The target was a barstar (barnase inhibitor) domain-containing protein from Gammaproteobacteria.

Target sequence: MTDCNDVFKFVDGPASYNTGEVFFARLDPLIASTDELLNSIYYLLWFPGYFGFNWNALEDCLSDFCWITEKKIIIVHDRLPNIPSDDLKVYLEILMDVAMDWMGHEQHVLEVIFQEKDRENIKKILIS

Starting minibinder sequence: GDEEIIRRVVVEYFERFVRENGRVPDMHELKQLILQAVDQIMDEGVHMLARGFKFAFQQFLDLLEEYSNQ

This is the structural model for those sequences.
């Protein structure tokens, strides 16, 4: 089982970014439903209009990014989305799978950032 | 309220781009401006959920149309 410590980046405090060469998408820390999460990602990452607002659609779009020109794409979670644990597990598994799939690609790198304080909860959710 | 903050920040980012570059942003540049504006809007205390995003996106599109007619 791939360890999230090898895939996700954990930071202590606000994440910073370099303007102009990075596509930096920061999620609202007050997301409180799966629909809010999917909508926020849709808007921030400019998903195509046919996005179906489900987990399969999320994985497909995160695996594509042909509409984004920046090589480095960053999704930042200042707080874990407050969504049902089964949904959060699926979300985290998708993020892990897709970030690993981008490793070594010429076109994009997906960096997924969480807070250090959330590391143990993320590990627990992924094992459950 | 929230719409006033969103409109102000959107205008600030768009007009700064035009002032610094002498042209309107292309679609890739607009995506970056929107991300930067949303980040600042959230820093100013606005929660960016679907309605806020739609309003912000509409403000940017209105500005793009306005400046492209000059």
């Amino acid at each position: 089982m791939t360890d999230c410590n090898d895939v996700f980046k954990f930071v202590d405090g606000p994440a910073s970014y370099n303007t102009g060469e990075v596509f930096f998408a920061r999620l609202d820390p007050l997301i409180a439903s799966t629909d809010e999460l999917l909508n926020s990602i849709y808007y921030l990452l400019w998903f195509p209009g046919y996005f179906g607002f489900n987990w399969n659609a999320l994985e497909d779009c995160l695996s594509d990014f042909c509409w984004i020109t920046e090589k480095k794409i960053i999704i930042v979670h200042d707080r874990l989305p407050n969504i049902p644990s089964d949904d959060l597990k699926v979300y985290l598994e998708i993020l892990m799978d897709v970030a690993m799939d981008w490793m070594g690609h010429e076109q994009h790198v997906l960096e997924v950032i969480f807070q250090e304080k959330d590391r143990e909860n993320i590990k627990k959710i992924l094992i459950s | 309220g929230d719409e006033e903050i969103i409109r102000r920040v959107v205008v600030e980012y768009f007009e700064r781009f035009v002032r610094e570059n002498g042209r309107v942003p292309d679609m890739h540049e607009l995506k970056q401006l929107i991300l930067q504006a949303v980040d600042q809007i959230m820093d100013e205390g606005v929660h960016m959920l679907a309605r806020g995003f739609k309003f912000a996106f509409q403000q940017f599109l209105d500005l793009l149309e306005e400046y492209s007619n000059q």

All structures and binding outcomes described here were predicted by computer, and none was measured.

## Round 1: Lys31Leu

When Lys31Leu was introduced, the predicted verdict was severe impairment, and the starting design remained the parent. Lys31, in binder helix 2, had rested against target Trp46 and hydrogen-bonded to the backbone of target Trp67. A leucine side chain cannot donate that bond, a plausible cause, although the variant could not be placed reliably on the target.

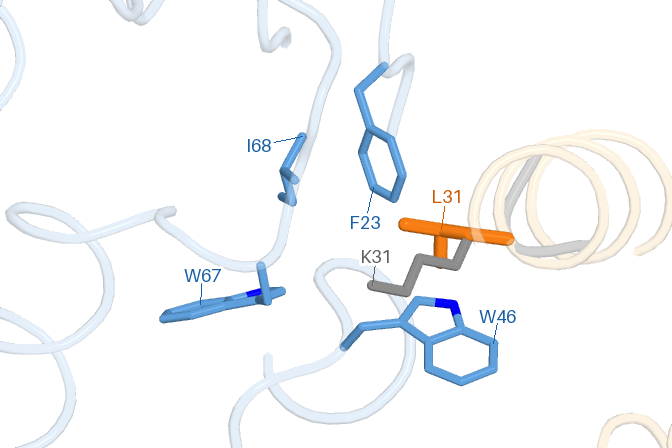
Lys31Leu laid onto the parent's pose near target Phe23, Trp46 and Trp67, with the old side chain gray, the new one orange and target residues blue. Here and below, any dashes link polar atoms that lie close in one sampled model; the text counts only contacts that most of the models share.

## Round 2: Ile34Phe

Ile34Phe rendered the binder stickier in the prediction, and this variant became the parent. Both side chains reached from helix 2 to target Trp46. With the partner unchanged, the gain may have come from an aromatic ring fitting the broad indole better than a branched chain did.

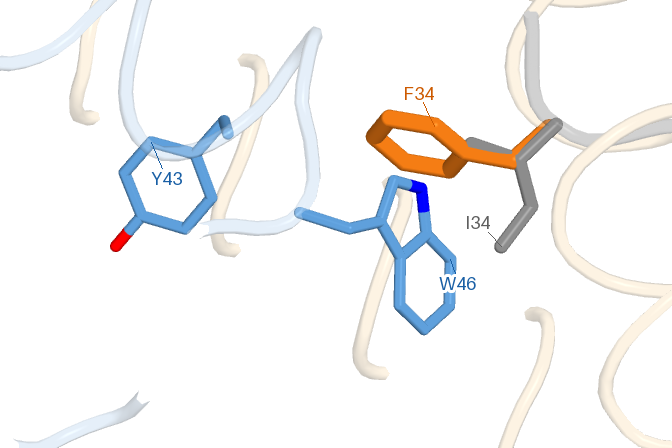
Ile34Phe beside target Tyr43 and Trp46.

## Round 3: Lys31Leu

Lys31Leu, tried on the new parent, again greatly worsened predicted binding and was dropped. The lysine now touched target Phe23 as well as Trp46, and still bonded to the Trp67 backbone. The variant had no dependable placement, so binder Phe34 evidently could not make up for the missing lysine.

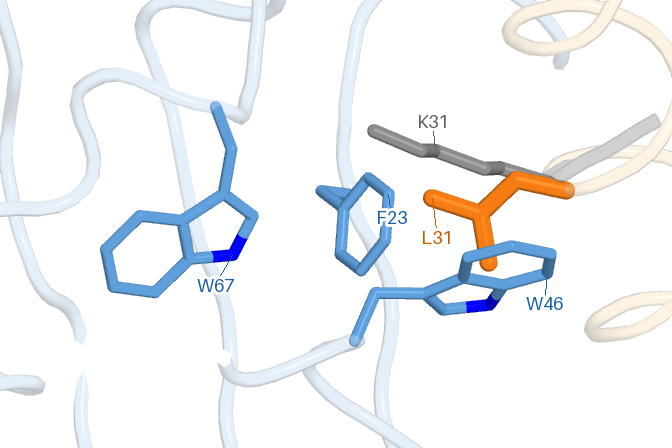
Lys31Leu laid onto the parent's pose, with target Phe23, Trp46 and Trp67.

## Round 4: Asp39Asn

Introducing Asp39Asn brought a large improvement in computed binding, and the mutation was kept. In helix 2, Asp39 had held target Arg26 through a salt bridge and a backbone hydrogen bond. The neutral asparagine gave up both and lay against target Phe24, while binder Gln32 gained packing with target Glu70 and binder Met27 left target Trp46. The salt bridge may not have repaid the cost of stripping water from a carboxylate.

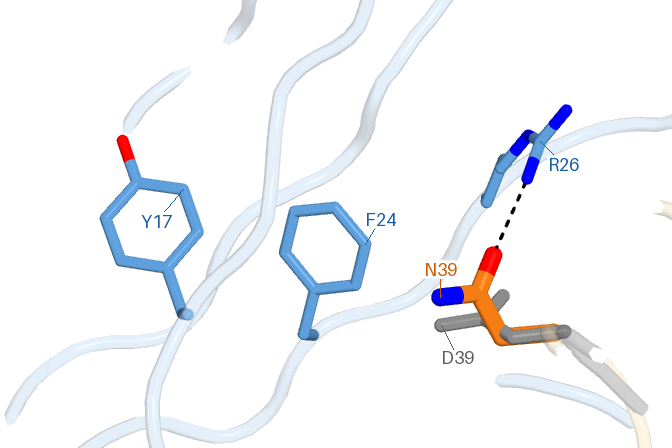
Asp39Asn among target Tyr17, Phe24 and Arg26.

## Round 5: Ala50Asn

Predicted binding after Ala50Asn was about the same, so alanine stayed. In helix 3 it had touched target Asn39. Asparagine preserved that contact, reached target Glu36 and hydrogen-bonded to target Asp35, but binder Gln32 lost its packing with target Glu70. The new bond may simply have replaced one to water.

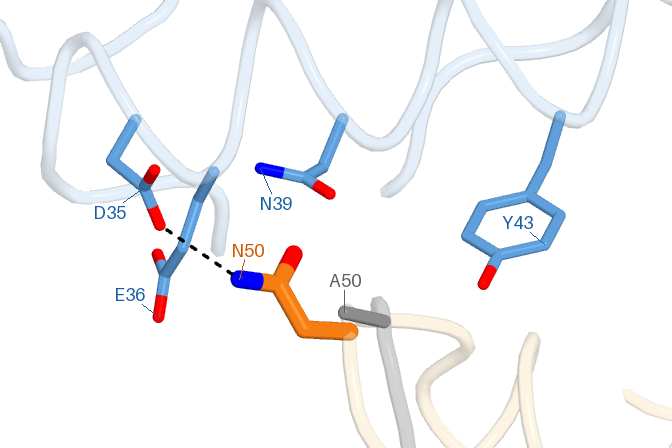
Ala50Asn with target Asp35, Glu36 and Asn39.

## Round 6: Met42Lys

Carrying Met42Lys, the binder was predicted to be far weaker than the parent, which was retained. Met42, in helix 2, had lain against target Arg26 and Asp28, and no trustworthy arrangement emerged for the variant. Despite the nearby aspartate, a positive charge beside the arginine was probably a poor substitute for methionine's nonpolar surface.

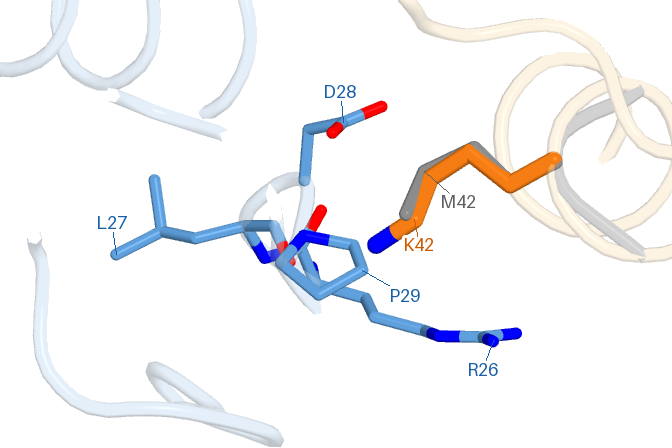
Met42Lys laid onto the parent's pose near target Arg26 and Asp28.

## Round 7: Met48Arg

With Met48Arg, the computed verdict was a large impairment, and methionine was kept. This binder loop residue had used its backbone to hydrogen-bond to target Asp28. Arginine preserved that bond and added more on the target: a salt bridge to Glu36, a bond to the Leu30 backbone, and packing against Leu30, Ala32 and Glu36. Although binder Gln32 lost its packing with target Glu70, the contacts as a whole did not explain the decline.

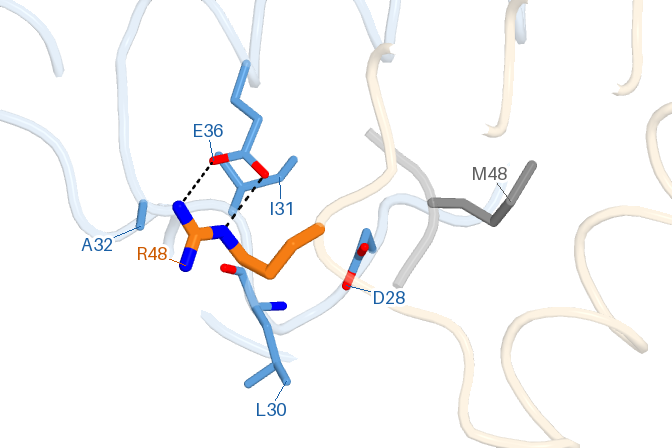
Met48Arg with the parent laid onto the new pose, near target Asp28, Leu30, Ala32 and Glu36.

## Round 8: Phe34Val

Phe34Val left the modelled binder less sticky and was not adopted. Valine still reached target Trp46, and binder Met27 and Phe57 picked up contacts with target Trp46 and Tyr43, respectively. These apparently did not compensate for exchanging a broad ring for a small, branched side chain.

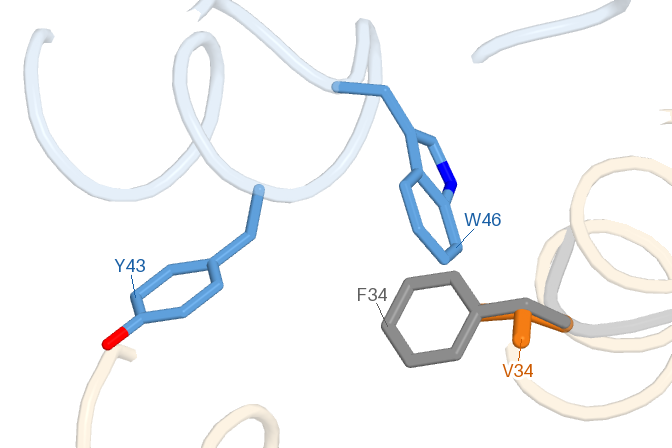
Phe34Val beside target Tyr43 and Trp46.

## Round 9: His47Glu

Next came His47Glu, which sharply worsened predicted binding and was discarded. From the binder loop, His47 had hydrogen-bonded to target Asp28 and nestled against both it and target Leu30. The variant could not be positioned with confidence, but glutamate would be expected to remove a hydrogen-bond donor and set a negative charge beside the aspartate.

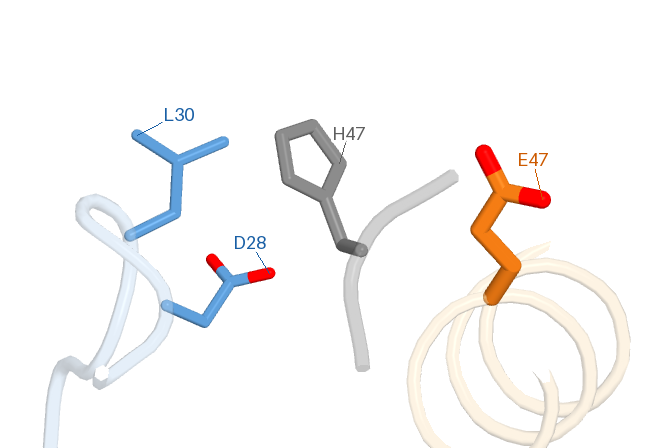
His47Glu laid onto the parent's pose, with target Asp28 and Leu30.

## Round 10: Leu35Val

Introducing Leu35Val produced a steep decline in computed binding, so leucine remained. From helix 2, Leu35 had spanned target Phe23 and Leu44, whereas valine reached only Phe23. One carbon shorter and less suited to a helix, valine probably left this hydrophobic patch incompletely covered.

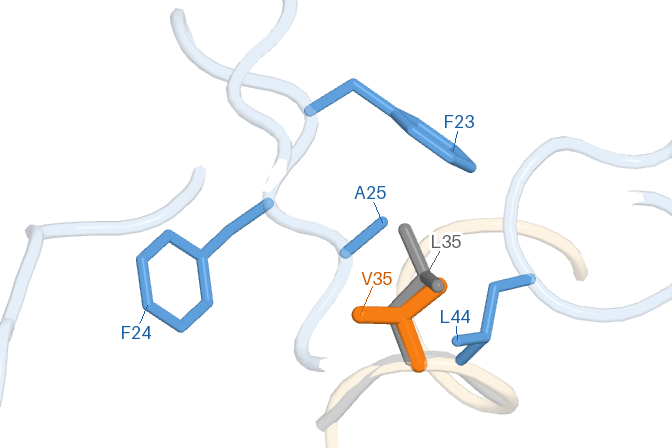
Leu35Val among target Phe23, Phe24, Ala25 and Leu44.

## Round 11: Lys31Tyr

Predicted binding after Lys31Tyr was much weaker, and the parent stood. Tyrosine maintained contact with target Phe23 and Trp46, but bonded to the backbone of target Tyr43 instead of Trp67. Binder Phe34 and Phe57 both lost touch with target Trp46, although binder His28 gained it. The bulky ring seemed to disturb the packing around the tryptophan.

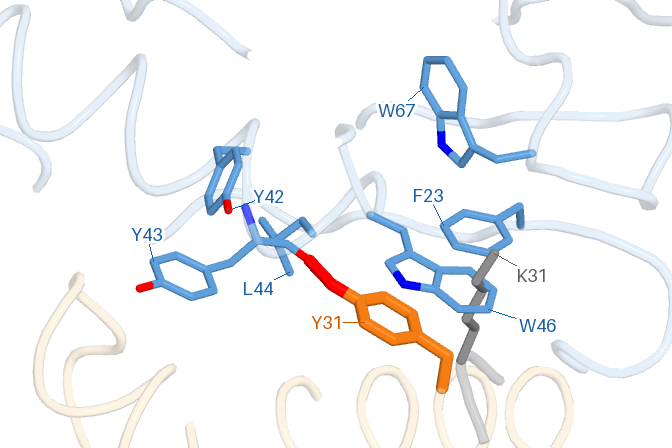
Lys31Tyr with target Phe23, Tyr43, Trp46 and Trp67.

## Round 12: Phe34Ile

Carrying Phe34Ile, a return to the starting residue, the binder was predicted to be far weaker, and phenylalanine stayed. Isoleucine still touched target Trp46, with the same changes elsewhere that valine had caused. This supported a preference for an aromatic ring here, though the contacts did not reveal why isoleucine cost more than valine.

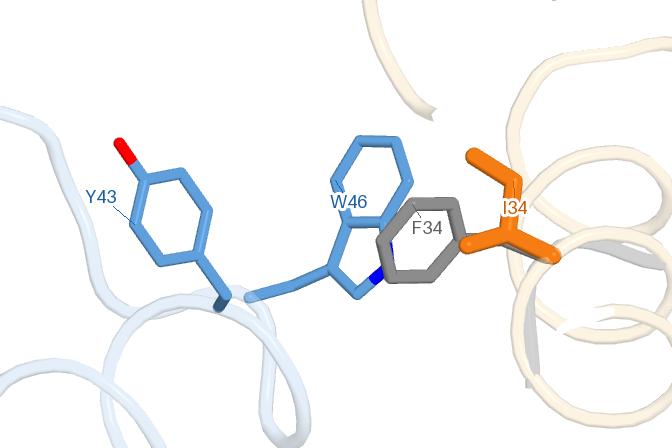
Phe34Ile beside target Tyr43 and Trp46.

## Round 13: Lys31Leu

When Lys31Leu was introduced into the Ile34Phe/Asp39Asn parent, the predicted verdict was once more severe impairment, and lysine was retained. This time the variant could be placed. Leucine touched target Phe23 and Trp46 but lacked the bond to the Trp67 backbone, and binder Phe34 lost contact with Trp46. Together with the tyrosine result, this suggested that hydrophobic contact was insufficient without that particular hydrogen bond.

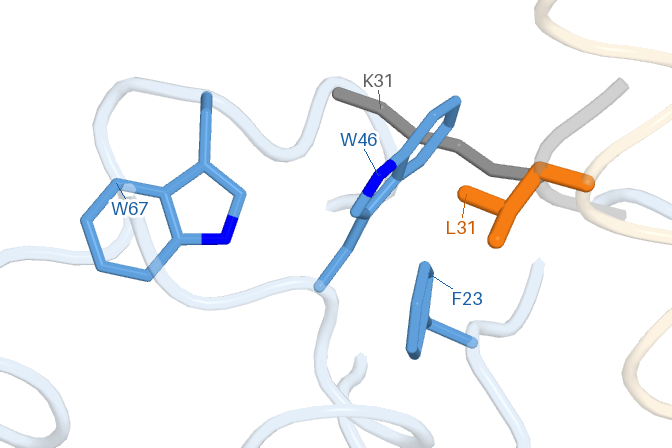
Lys31Leu with target Phe23, Trp46 and Trp67.

## Round 14: Phe53Met

Phe53Met made the modelled binder neither appreciably more nor less sticky, and it was not carried forward. Phe53, in helix 3, had covered target Ser40, Tyr43 and Leu44, and methionine retained the latter two. New contacts elsewhere, including binder Met27 and Leu30 with target Trp46, may have offset the loss.

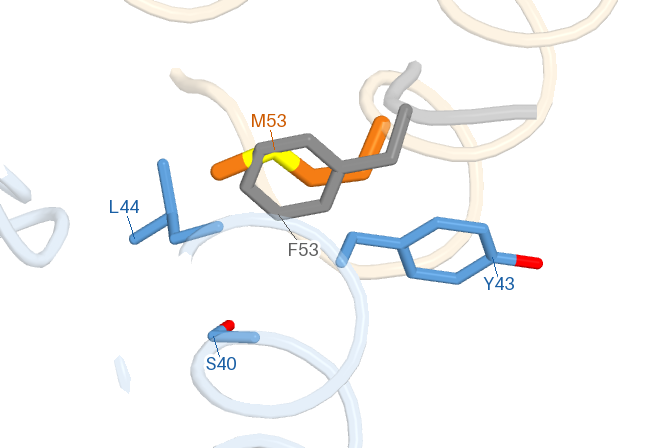
Phe53Met against target Ser40, Tyr43 and Leu44.

## Round 15: Phe53Leu

Phe53Leu, at the same position, improved predicted binding and entered the parent. Leucine kept the contacts with target Ser40, Tyr43 and Leu44, while binder Phe34 gained target Leu44 and binder Leu35 gained target Phe24. Smaller than phenylalanine and less flexible than methionine, it may have filled the site while letting helix 2 settle closer.

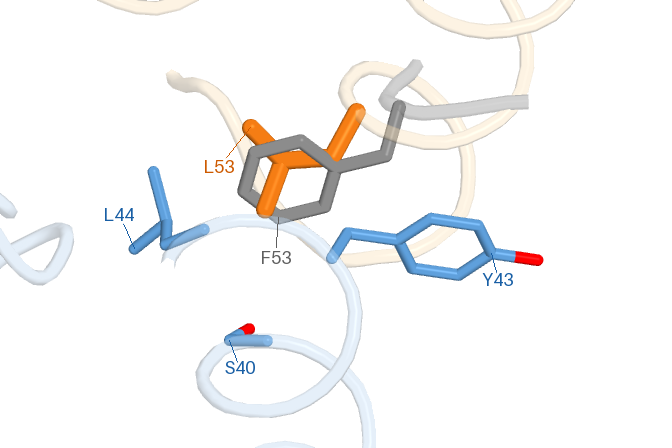
Phe53Leu against target Ser40, Tyr43 and Leu44.

## Round 16: Phe57Gln

Introducing Phe57Gln gave an improvement in computed binding, and it too was kept. Like phenylalanine, glutamine lay against target Tyr43 and Trp46 from helix 3, but its amide also hydrogen-bonded to the Tyr43 backbone. Binder Ala50 gained a backbone bond to target Ser40, and binder Leu61 reached target Trp46. Firmer seating of helix 3 apparently outweighed the loss of some packing by Met27, Lys31 and Leu35 in helix 2.

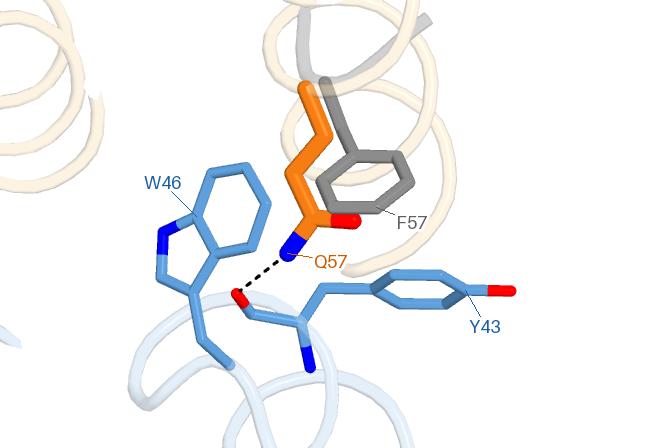
Phe57Gln beside target Tyr43 and Trp46.

## Round 17: Ala50Lys

Predicted binding after Ala50Lys was essentially unchanged, and alanine again stayed. Lysine kept the backbone bond to target Glu36 and the contact with target Asn39, but lost the bond to Ser40 and the contact with Tyr43. Extra packing by binder Lys31, Phe34 and Leu35 may have balanced this. As with asparagine, the position appeared tolerant of a larger polar residue.

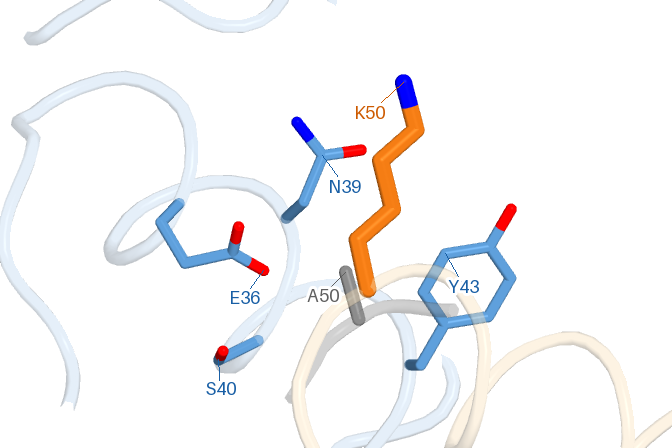
Ala50Lys with target Glu36, Asn39, Ser40 and Tyr43.

## Round 18: Arg19Lys

Carrying Arg19Lys, the binder was predicted to differ little from the parent, and the mutation was not adopted. Neither residue made a lasting contact with the target from this position in helix 1, and the exchange preserved the positive charge.

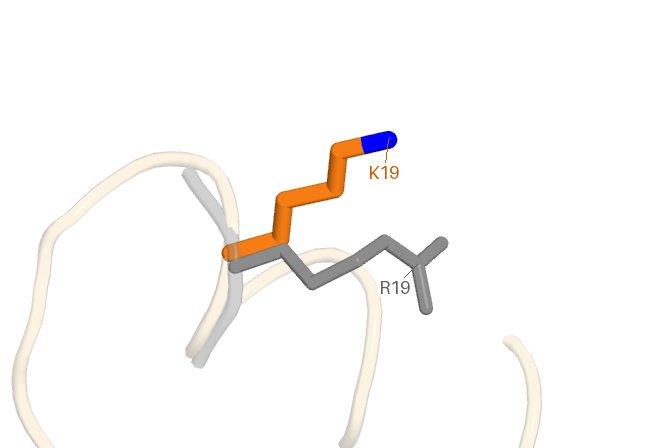
Arg19Lys, with no target residue near enough to be drawn.

## The resulting design

The best design carried Ile34Phe/Asp39Asn/Phe53Leu/Phe57Gln and was predicted to bind far better than the starting one, with a confidently modelled interface.

Final sequence: GDEEIIRRVVVEYFERFVRENGRVPDMHELKQLFLQAVNQIMDEGVHMLARGLKFAQQQFLDLLEEYSNQ

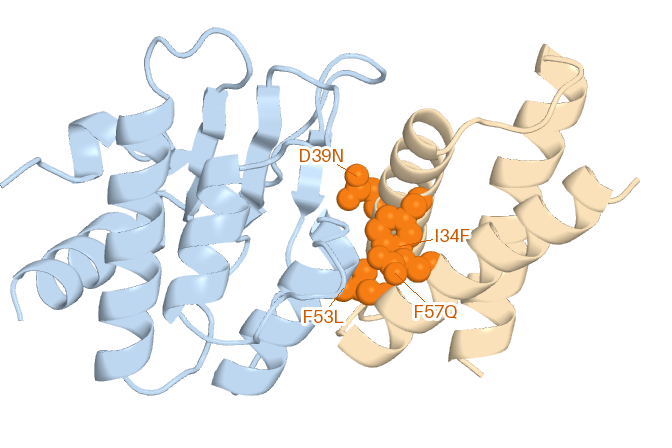
The whole final complex, with the target pale blue, the binder pale orange and the side chains that differ from the start as orange spheres.

The predictions favored a binder that covered the target's Phe23, Tyr43, Leu44 and Trp46 while hydrogen-bonding to the nearby backbone. In helix 2, this meant lysine at 31 to reach the backbone of target Trp67, an aromatic ring at 34, leucine's reach at 35 and neutral asparagine at 39. In helix 3, it meant leucine at 53 and glutamine at 57, which both packed and bonded. Around target Arg26, Asp28 and Leu30, the favored binder residues were Met42, His47 and Met48, whereas binder positions 19 and 50 were indifferent to the mutations tried.

The changes to avoid, by the same predictions, were leucine or tyrosine at 31, β-branched residues at 34 or 35, and the charged residues tested at 39, 42, 47 and 48, even where they offered a salt bridge.